# An antibody Fv against a carrier domain-containing protein

The target is a carrier domain-containing protein from Actinomycetes.

Target sequence: MTAESTAPAITAESVRNELLGFLTERIKTTVAPDQDLFSSGLVSSMFAMQLVVHLEEAYDIAIVGSDLKLDSFRTVETMTSLVLRLKDDGGDA

Starting Fv: VH: QLQLQESGPGLVKPSETLTLTCTVSGGSISSGNYIWVWIRQPPGKGLEWIGHISPNGNTYYNPSLKSRVTVSVDTSKNQFSLKLNSVAATDTALYYCARIVITIEARSIDIWGQGTLVTVSS VL: QSALTQPASVSGSPGQSITISCTGTSSDSRYLALVSWYQQHPGKAPELMIYKVSNRPSGVSDRFSGSKSGNTASLTISGLQAEDEADYYCSSIYNSLAVVFGGGTKLTVL

Predicted starting complex, target first:
Amino acid sequence: MTAESTAPAITAESVRNELLGFLTERIKTTVAPDQDLFSSGLVSSMFAMQLVVHLEEAYDIAIVGSDLKLDSFRTVETMTSLVLRLKDDGGDA
Amino acid sequence: QLQLQESGPGLVKPSETLTLTCTVSGGSISSGNYIWVWIRQPPGKGLEWIGHISPNGNTYYNPSLKSRVTVSVDTSKNQFSLKLNSVAATDTALYYCARIVITIEARSIDIWGQGTLVTVSS
Amino acid sequence: QSALTQPASVSGSPGQSITISCTGTSSDSRYLALVSWYQQHPGKAPELMIYKVSNRPSGVSDRFSGSKSGNTASLTISGLQAEDEADYYCSSIYNSLAVVFGGGTKLTVL
């Protein structure tokens, strides 16, 4: 056992699974990680801002500047890559 | 046009709880992607963020006040509220409620209430 | 420190241009990505003057402009007028977890 941390490691798989769970609960259907959420009609632009807030809250990141655009949230894979990059840019390993 | 109005006591005794309510008119508190925020300004001093409610219903607080503060929403009354426990003279301030718009283009306070003065005095 | 630092006061004469700075105290440039500026006259609520570094809301005079360079955002007021005498705050809402205000700058029109 470890006494130092109970939080799961942040990995591509953990972020992907968290996002798939969040989306499945909200839109009531399973999505593929590479599925375009906007063109499929599953996610509105208003709901996209809820994704921004969710990711900021879940991972303690800031999504600003060139990252704050609809294309950043188009697929689960795109959002996963964004989260991993912003956690690495924060510099605290 | 959307407007915000603070209400509550102007005078609170030390150690008691301050409760303020912000009434939203001309729009719905539950529509859109907005943050509903409390901000205060001690006499002659700057603006201080107290706490807010995110569009997902989560609350966030200034760490210096977090142990004493609660922000809540009552959608049926189109209101959000501030509770600040165990007040002291240093909690004397103008208290503002405000709205933060969150869009791809902006994160800024676009609407302020008029402010209500709360004095903490024996 | 993750605060935004502003000068306590600035002054200028009518017709001049003045600039108010807002500097992030952290190396994290996220504080400045969506800087906004608020004007507050005595006894009144603050009013949004600039958002997203340089955008003016409808109804705000084009004498007010904003910019950013490095870790410093700036509010510039051209053609200074007596009614510009007020307190000015920069702010950053760089994520949904926190709101940050600068300490404020008192502008005096001489």

Every verdict on binding here, like every structure, comes from computation rather than measurement.

## CDR-L3 and CDR-H3 around target Glu56

The first trial is L:N95F (H: and L: mark the heavy and light chains, each numbered sequentially, and target residues have no prefix). The variant is predicted to perform far worse than its parent, the best design so far. L:Asn95, in CDR-L3, rests against Glu56 on a target helix and Ala62 in the loop that follows. With phenylalanine, the model finds no reliable placement for the antibody. A large, nonpolar ring probably fits poorly beside this acidic side chain.

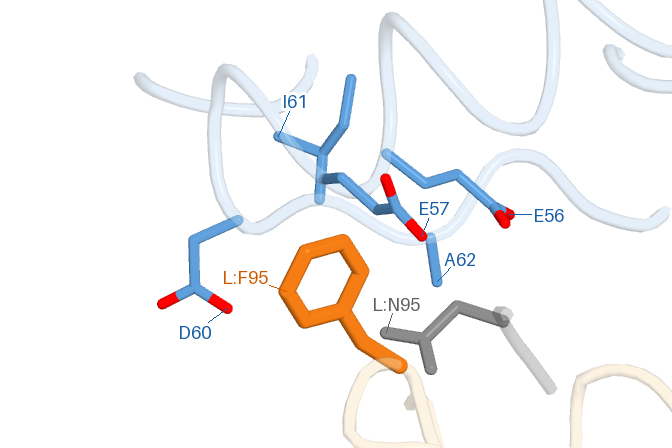
L:N95F near target Glu56, Asp60 and Ala62, with the old side chain gray, the new one orange and target residues blue. These views use one predicted model apiece and draw its polar contacts as dashes; the text goes by what most predictions agree on, which may be fewer bonds.

For H:R107K + L:Y94F, the model expects binding to hold, and the parent is kept. H:Arg107, in CDR-H3, forms a salt bridge with Glu56 and a hydrogen bond to the Ile63 backbone. Lysine keeps only the salt bridge, and H:Ile104 loses contact with Leu68. L:Phe94 meets Ala62 as the tyrosine does. Retaining a positive charge and an aromatic ring seems sufficient in this parent.

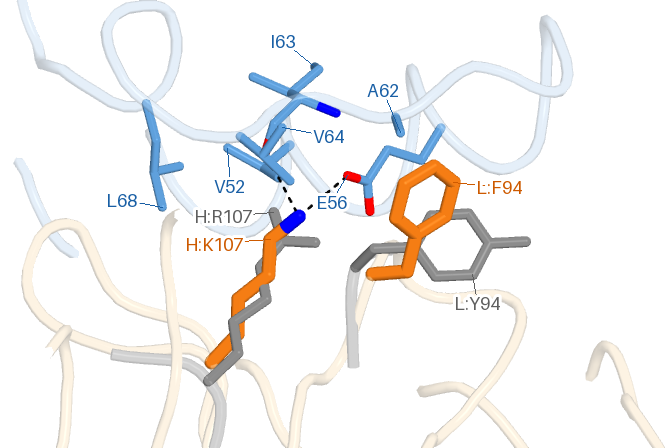
H:R107K + L:Y94F with target Glu56, Ala62, Ile63 and Leu68.

The L:S96R variant comes out far behind the parent in predicted binding. L:Ser96 touches Val53 and hydrogen-bonds to Glu56 through both backbone and side chain. The arginine variant has no dependable pose. A positive charge might look attractive beside Glu56 and Glu57, but arginine is probably too large where the loop lies so close to the helix.

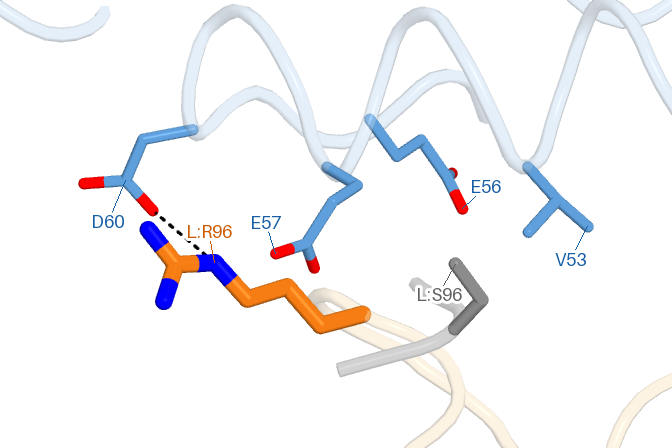
L:S96R with target Val53, Glu56, Glu57 and Asp60.

Following H:I102Y, the complex shows improved predicted binding, and this variant becomes the parent. H:Ile102, in CDR-H3, only grazes Met49 and Val53. Tyrosine lies against both and hydrogen-bonds to Glu56. It appears to suit this mixed surface by offering a ring to the hydrophobic residues and a hydroxyl to the carboxylate.

The surroundings adjust too. H:Asn56 gains a hydrogen bond to the Gln50 backbone and contact with Val53, and L:Tyr94 reaches Ile61. Meanwhile H:Asn33 loses its bond to the Met46 backbone, and H:Ile104 leaves Met49.

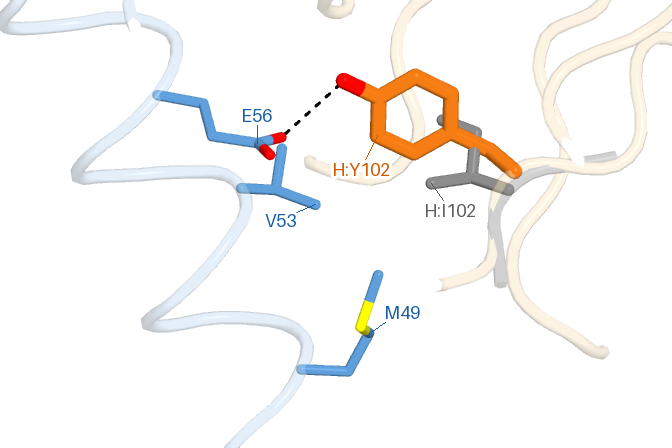
H:I102Y with target Met49, Val53 and Glu56, the old binder overlaid on the new pose.

## CDR-H2 and the acidic edge of the site

Two mutations are made together: H:N56G + H:R107P. The predicted outcome is a steep decline. Glycine removes the CDR-H2 side chain that meets Gln50 and Val53, while proline removes the charge paired with Glu56. Both could also reshape their loops, since glycine loosens a backbone and proline constrains it. No credible complex emerges, and the blame cannot be divided between them.

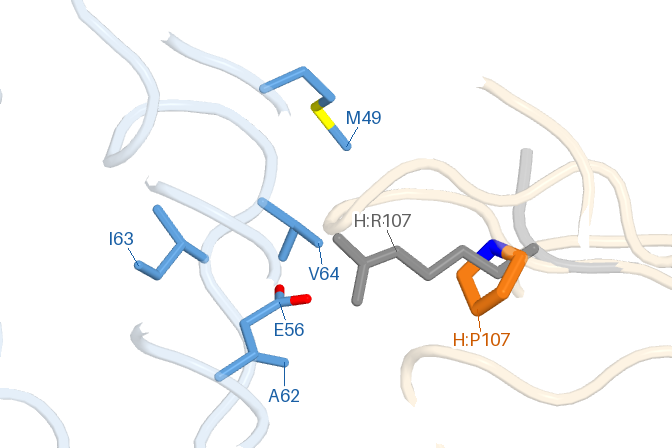
H:R107P overlaid on the parent's pose, with target Glu56, Ala62 and Ile63.

The prediction for L:N95Y is a large setback. In this parent, L:Asn95 sits against Glu56 and hydrogen-bonds to Asp60 and the Ile61 backbone. Tyrosine, like phenylalanine earlier, leaves the binding geometry unresolved. Since the ring fails with or without a hydroxyl, size is a plausible problem.

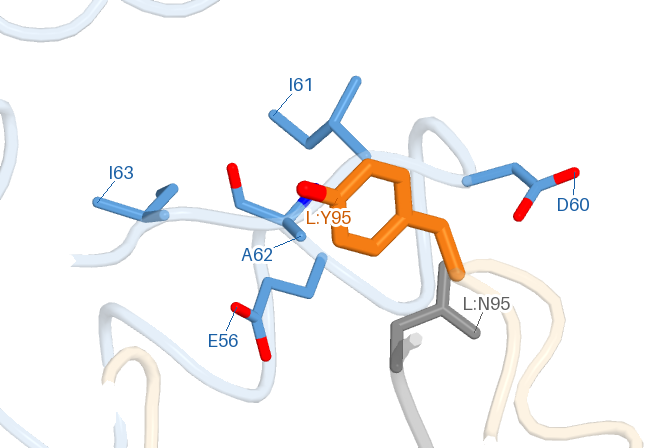
L:N95Y overlaid on the parent's pose, with target Glu56, Asp60 and Ile61.

The L:L97I variant is predicted to perform on par with the parent and is not carried forward. Either side chain at this CDR-L3 position contacts Glu57 and Asp60. Nearby gains and losses seem to balance: L:Asn95, for instance, picks up Ala62 but loses its bond to Asp60. The position apparently tolerates different branching at the same size.

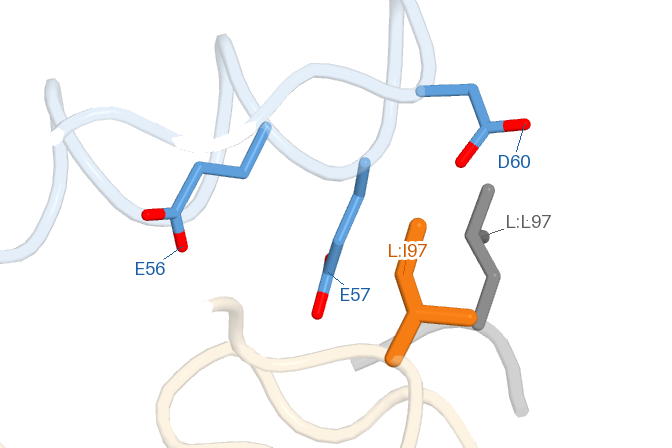
L:L97I with target Glu56, Glu57 and Asp60.

For H:S54H, the model expects binding to fall sharply. H:Ser54, in CDR-H2, hydrogen-bonds to Glu57, and with histidine the antibody cannot be placed with confidence. Histidine can also donate a hydrogen bond, but its ring probably cannot do so within the space that suits a short hydroxyl.

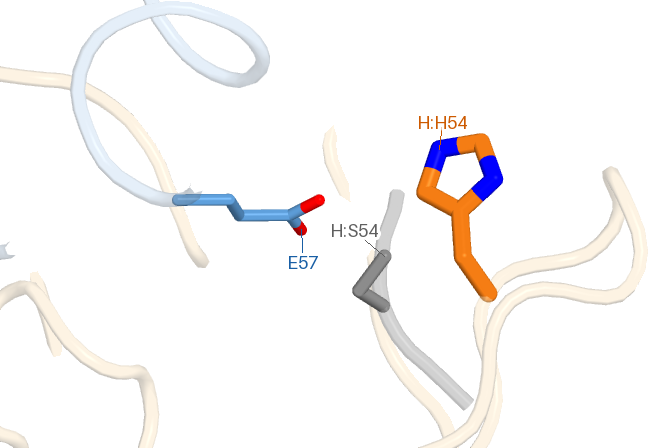
H:S54H overlaid on the parent's pose, with target Glu57.

## CDR-H3 and CDR-L3 along the helix and loop

The H:Y102F variant ranks far below the parent in predicted binding. Phenylalanine retains the ring that covers Met49 and Val53 but lacks the hydroxyl that bonds to Glu56, and no trustworthy pose results. That points to the hydroxyl, although the starting design docks with isoleucine, which has none. Perhaps a ring reaching this close to Glu56 is acceptable only if it offers the carboxylate a partner.

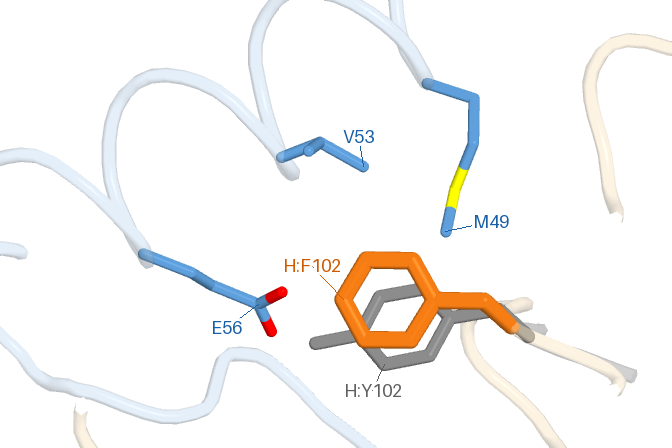
H:Y102F overlaid on the parent's pose, with target Met49, Val53 and Glu56.

Following L:Y94R, modelled binding is severely impaired. L:Tyr94 lies against Ile61 and Ala62 and hydrogen-bonds to the Ala62 backbone, whereas the arginine variant yields no settled complex. Phenylalanine is tolerated here in the earlier paired trial, so losing the ring or adding a charge is a likelier cause than losing the hydroxyl.

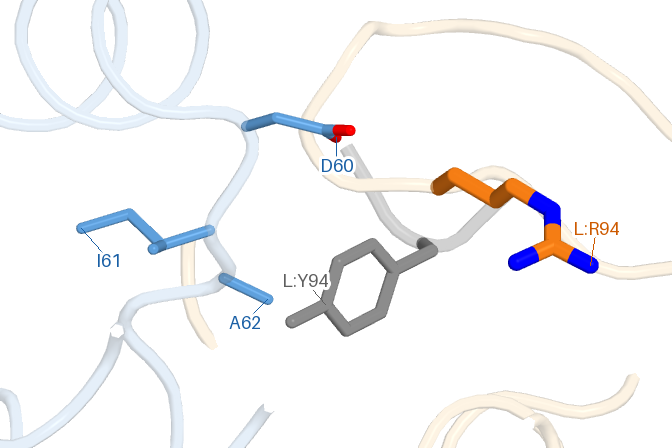
L:Y94R overlaid on the parent's pose, with target Asp60, Ile61 and Ala62.

The next mutation is H:T103K. The predicted outcome is essentially no change, so the parent stays. Threonine and lysine alike only brush Met49. Elsewhere, H:Asn33 regains its bond to the Met46 backbone, while CDR-L3 loses bonds to Asp60 and Glu57. Even within CDR-H3, a side chain with so little contact can apparently change size and charge at little cost.

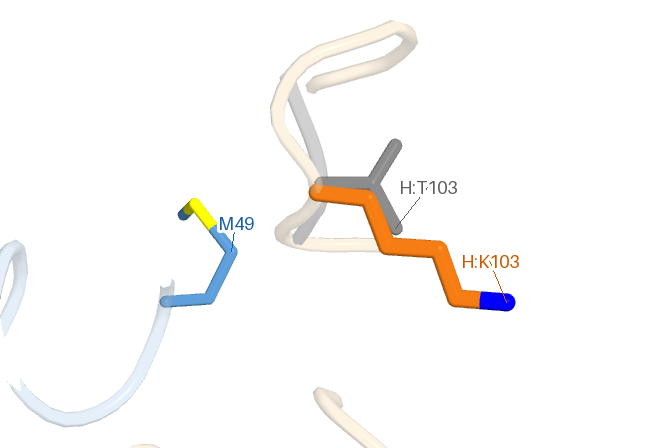
H:T103K with target Met49, the old binder overlaid on the new pose.

The computed verdict on L:S96N is a setback. In this parent, L:Ser96 touches and hydrogen-bonds to Glu57. Asparagine contacts Val53 and Glu57 and bonds instead to Glu56 and the Val53 backbone. Locally that looks richer, but H:Asn56 loses its bond to Gln50 and L:Asn95 its bond to Asp60. Taken with the arginine result, this suggests that extra bulk here disturbs the wider interface.

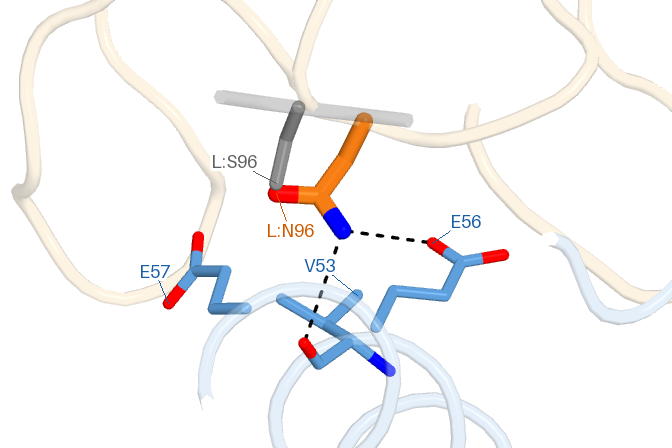
L:S96N with target Val53, Glu56 and Glu57.

## The surfaces around target Leu68 and His54

The H:I104F variant is predicted to perform far better than the parent and replaces it. In the outgoing parent, H:Ile104 of CDR-H3 contacts only Leu68. Phenylalanine keeps that contact and reaches Ala48, Met49 and Val52 on the helix, along with Lys69, Leu70 and Phe73. These mostly nonpolar residues appear to form a pocket that a broad ring fills better than isoleucine, shielding more hydrophobic surface from water. The gain comes despite lost CDR-L3 hydrogen bonds to Asp60 and Glu57.

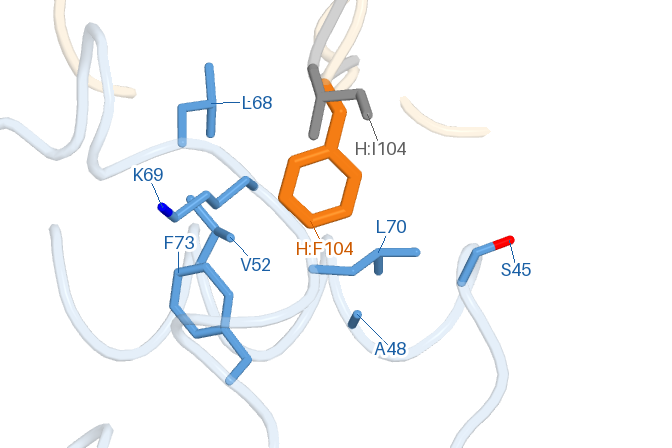
H:I104F with target Ala48, Val52, Leu68, Leu70 and Phe73, the old binder overlaid on the new pose.

For H:N56L + L:L34F, the model expects binding to rise, and both mutations pass into the new parent. H:Leu56 gives up asparagine's bond to the Gln50 backbone and lies along Gln50, Val53 and His54. In CDR-L1, L:Phe34 keeps leucine's contact with Val64 and adds Leu68. L:Arg30 also gains a salt bridge with Asp67, while H:Tyr60 loses its bond to Glu57 and H:Phe104 leaves Val52. Broader nonpolar packing may explain the improvement, but neither mutation can be credited alone.

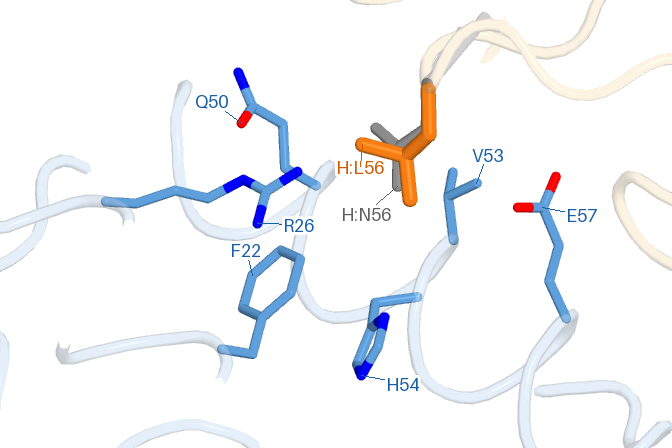
H:N56L with target Gln50, Val53 and His54.

The H:F104R + H:R107K variant falls far short of the parent in predicted binding. It replaces both the ring in the hydrophobic pocket and the arginine linking Glu56 to the Ile63 backbone, and no reliable arrangement is found. Lysine at H:107 is tolerated in the earlier pairing, so suspicion falls on placing a charge among Met49, Leu70 and Phe73. This trial does not isolate that effect, however.

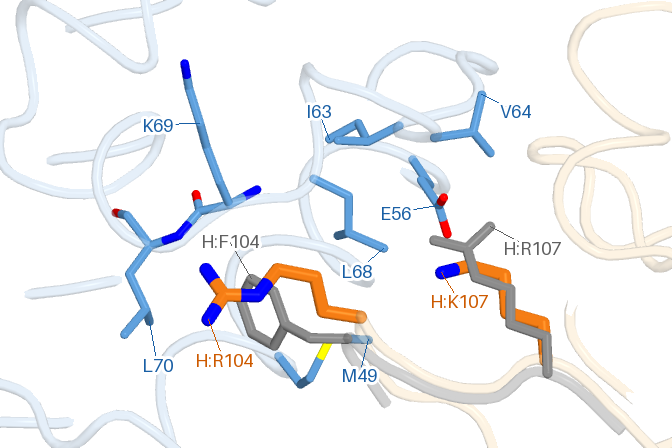
H:F104R + H:R107K overlaid on the parent's pose, with target Met49, Glu56, Ile63, Leu68 and Leu70.

Following H:L56R, the complex shows weaker predicted binding, and leucine stays. Arginine keeps the contacts with Val53 and His54 and adds a salt bridge with Glu57, but it loses Gln50 and approaches the target's Arg26. The salt bridge from L:Arg30 to Asp67 also disappears. Repulsion from Arg26 and the lost contacts plausibly outweigh the new ion pair, so a charge is best judged against all its neighbours.

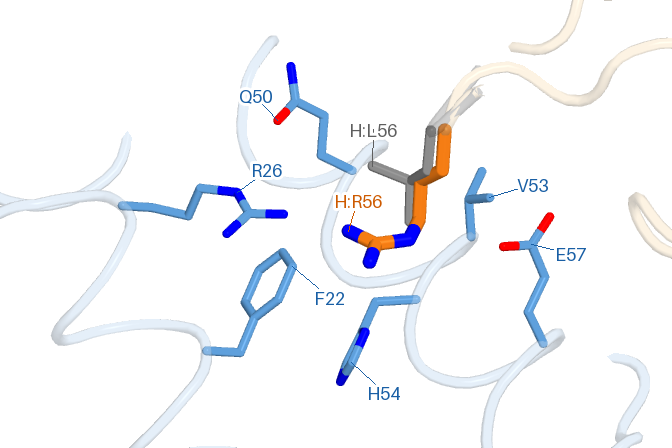
H:L56R with target Arg26, Gln50, Val53, His54 and Glu57.

## The interface as a whole

The best design overall carries H:N56L + H:I102Y + H:I104F + L:L34F. Its interface is modelled with confidence, and it is predicted to bind far better than the start.

Final Fv: VH: QLQLQESGPGLVKPSETLTLTCTVSGGSISSGNYIWVWIRQPPGKGLEWIGHISPLGNTYYNPSLKSRVTVSVDTSKNQFSLKLNSVAATDTALYYCARIVYTFEARSIDIWGQGTLVTVSS VL: QSALTQPASVSGSPGQSITISCTGTSSDSRYLAFVSWYQQHPGKAPELMIYKVSNRPSGVSDRFSGSKSGNTASLTISGLQAEDEADYYCSSIYNSLAVVFGGGTKLTVL

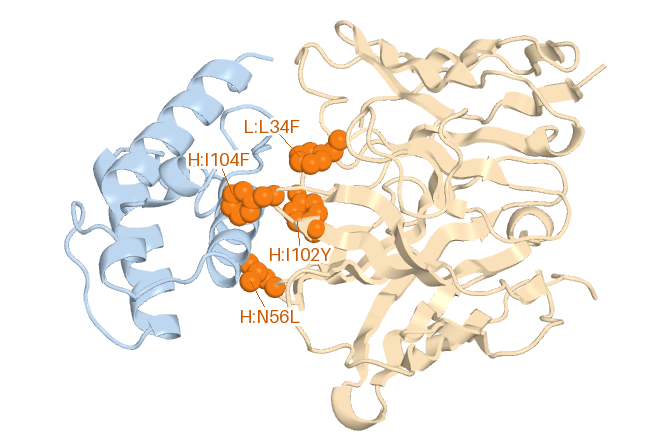
The whole final complex, with the target pale blue, the binder pale orange and side chains that differ from the start as orange spheres.

The predictions favor a binder that covers this target's hydrophobic surface while giving its acidic residues polar partners. The clearest preferences lie in CDR-H3: phenylalanine at H:104 for the pocket around Met49, Leu68, Leu70 and Phe73, and tyrosine at H:102 to cover Met49 and Val53 while bonding to Glu56. H:Leu56 and L:Phe34 are favored as a pair, extending the packing toward His54 and Leu68. Every design that fares well also keeps a positive residue at H:107 for Glu56 and an aromatic ring at L:94 against the target loop.

Close to Glu56, Glu57 and Asp60, the predictions favor the small polar side chains of H:Ser54, L:Asn95 and L:Ser96, where every larger replacement tried does worse. H:103 and L:97 each tolerate the one substitution tested. Beyond bulk at the small polar sites, the changes to avoid are removing the H:Tyr102 hydroxyl and placing arginine at L:94 or H:56. On the weaker evidence of paired mutations, the predictions also disfavor a charge at H:104 and glycine at H:56 combined with proline at H:107.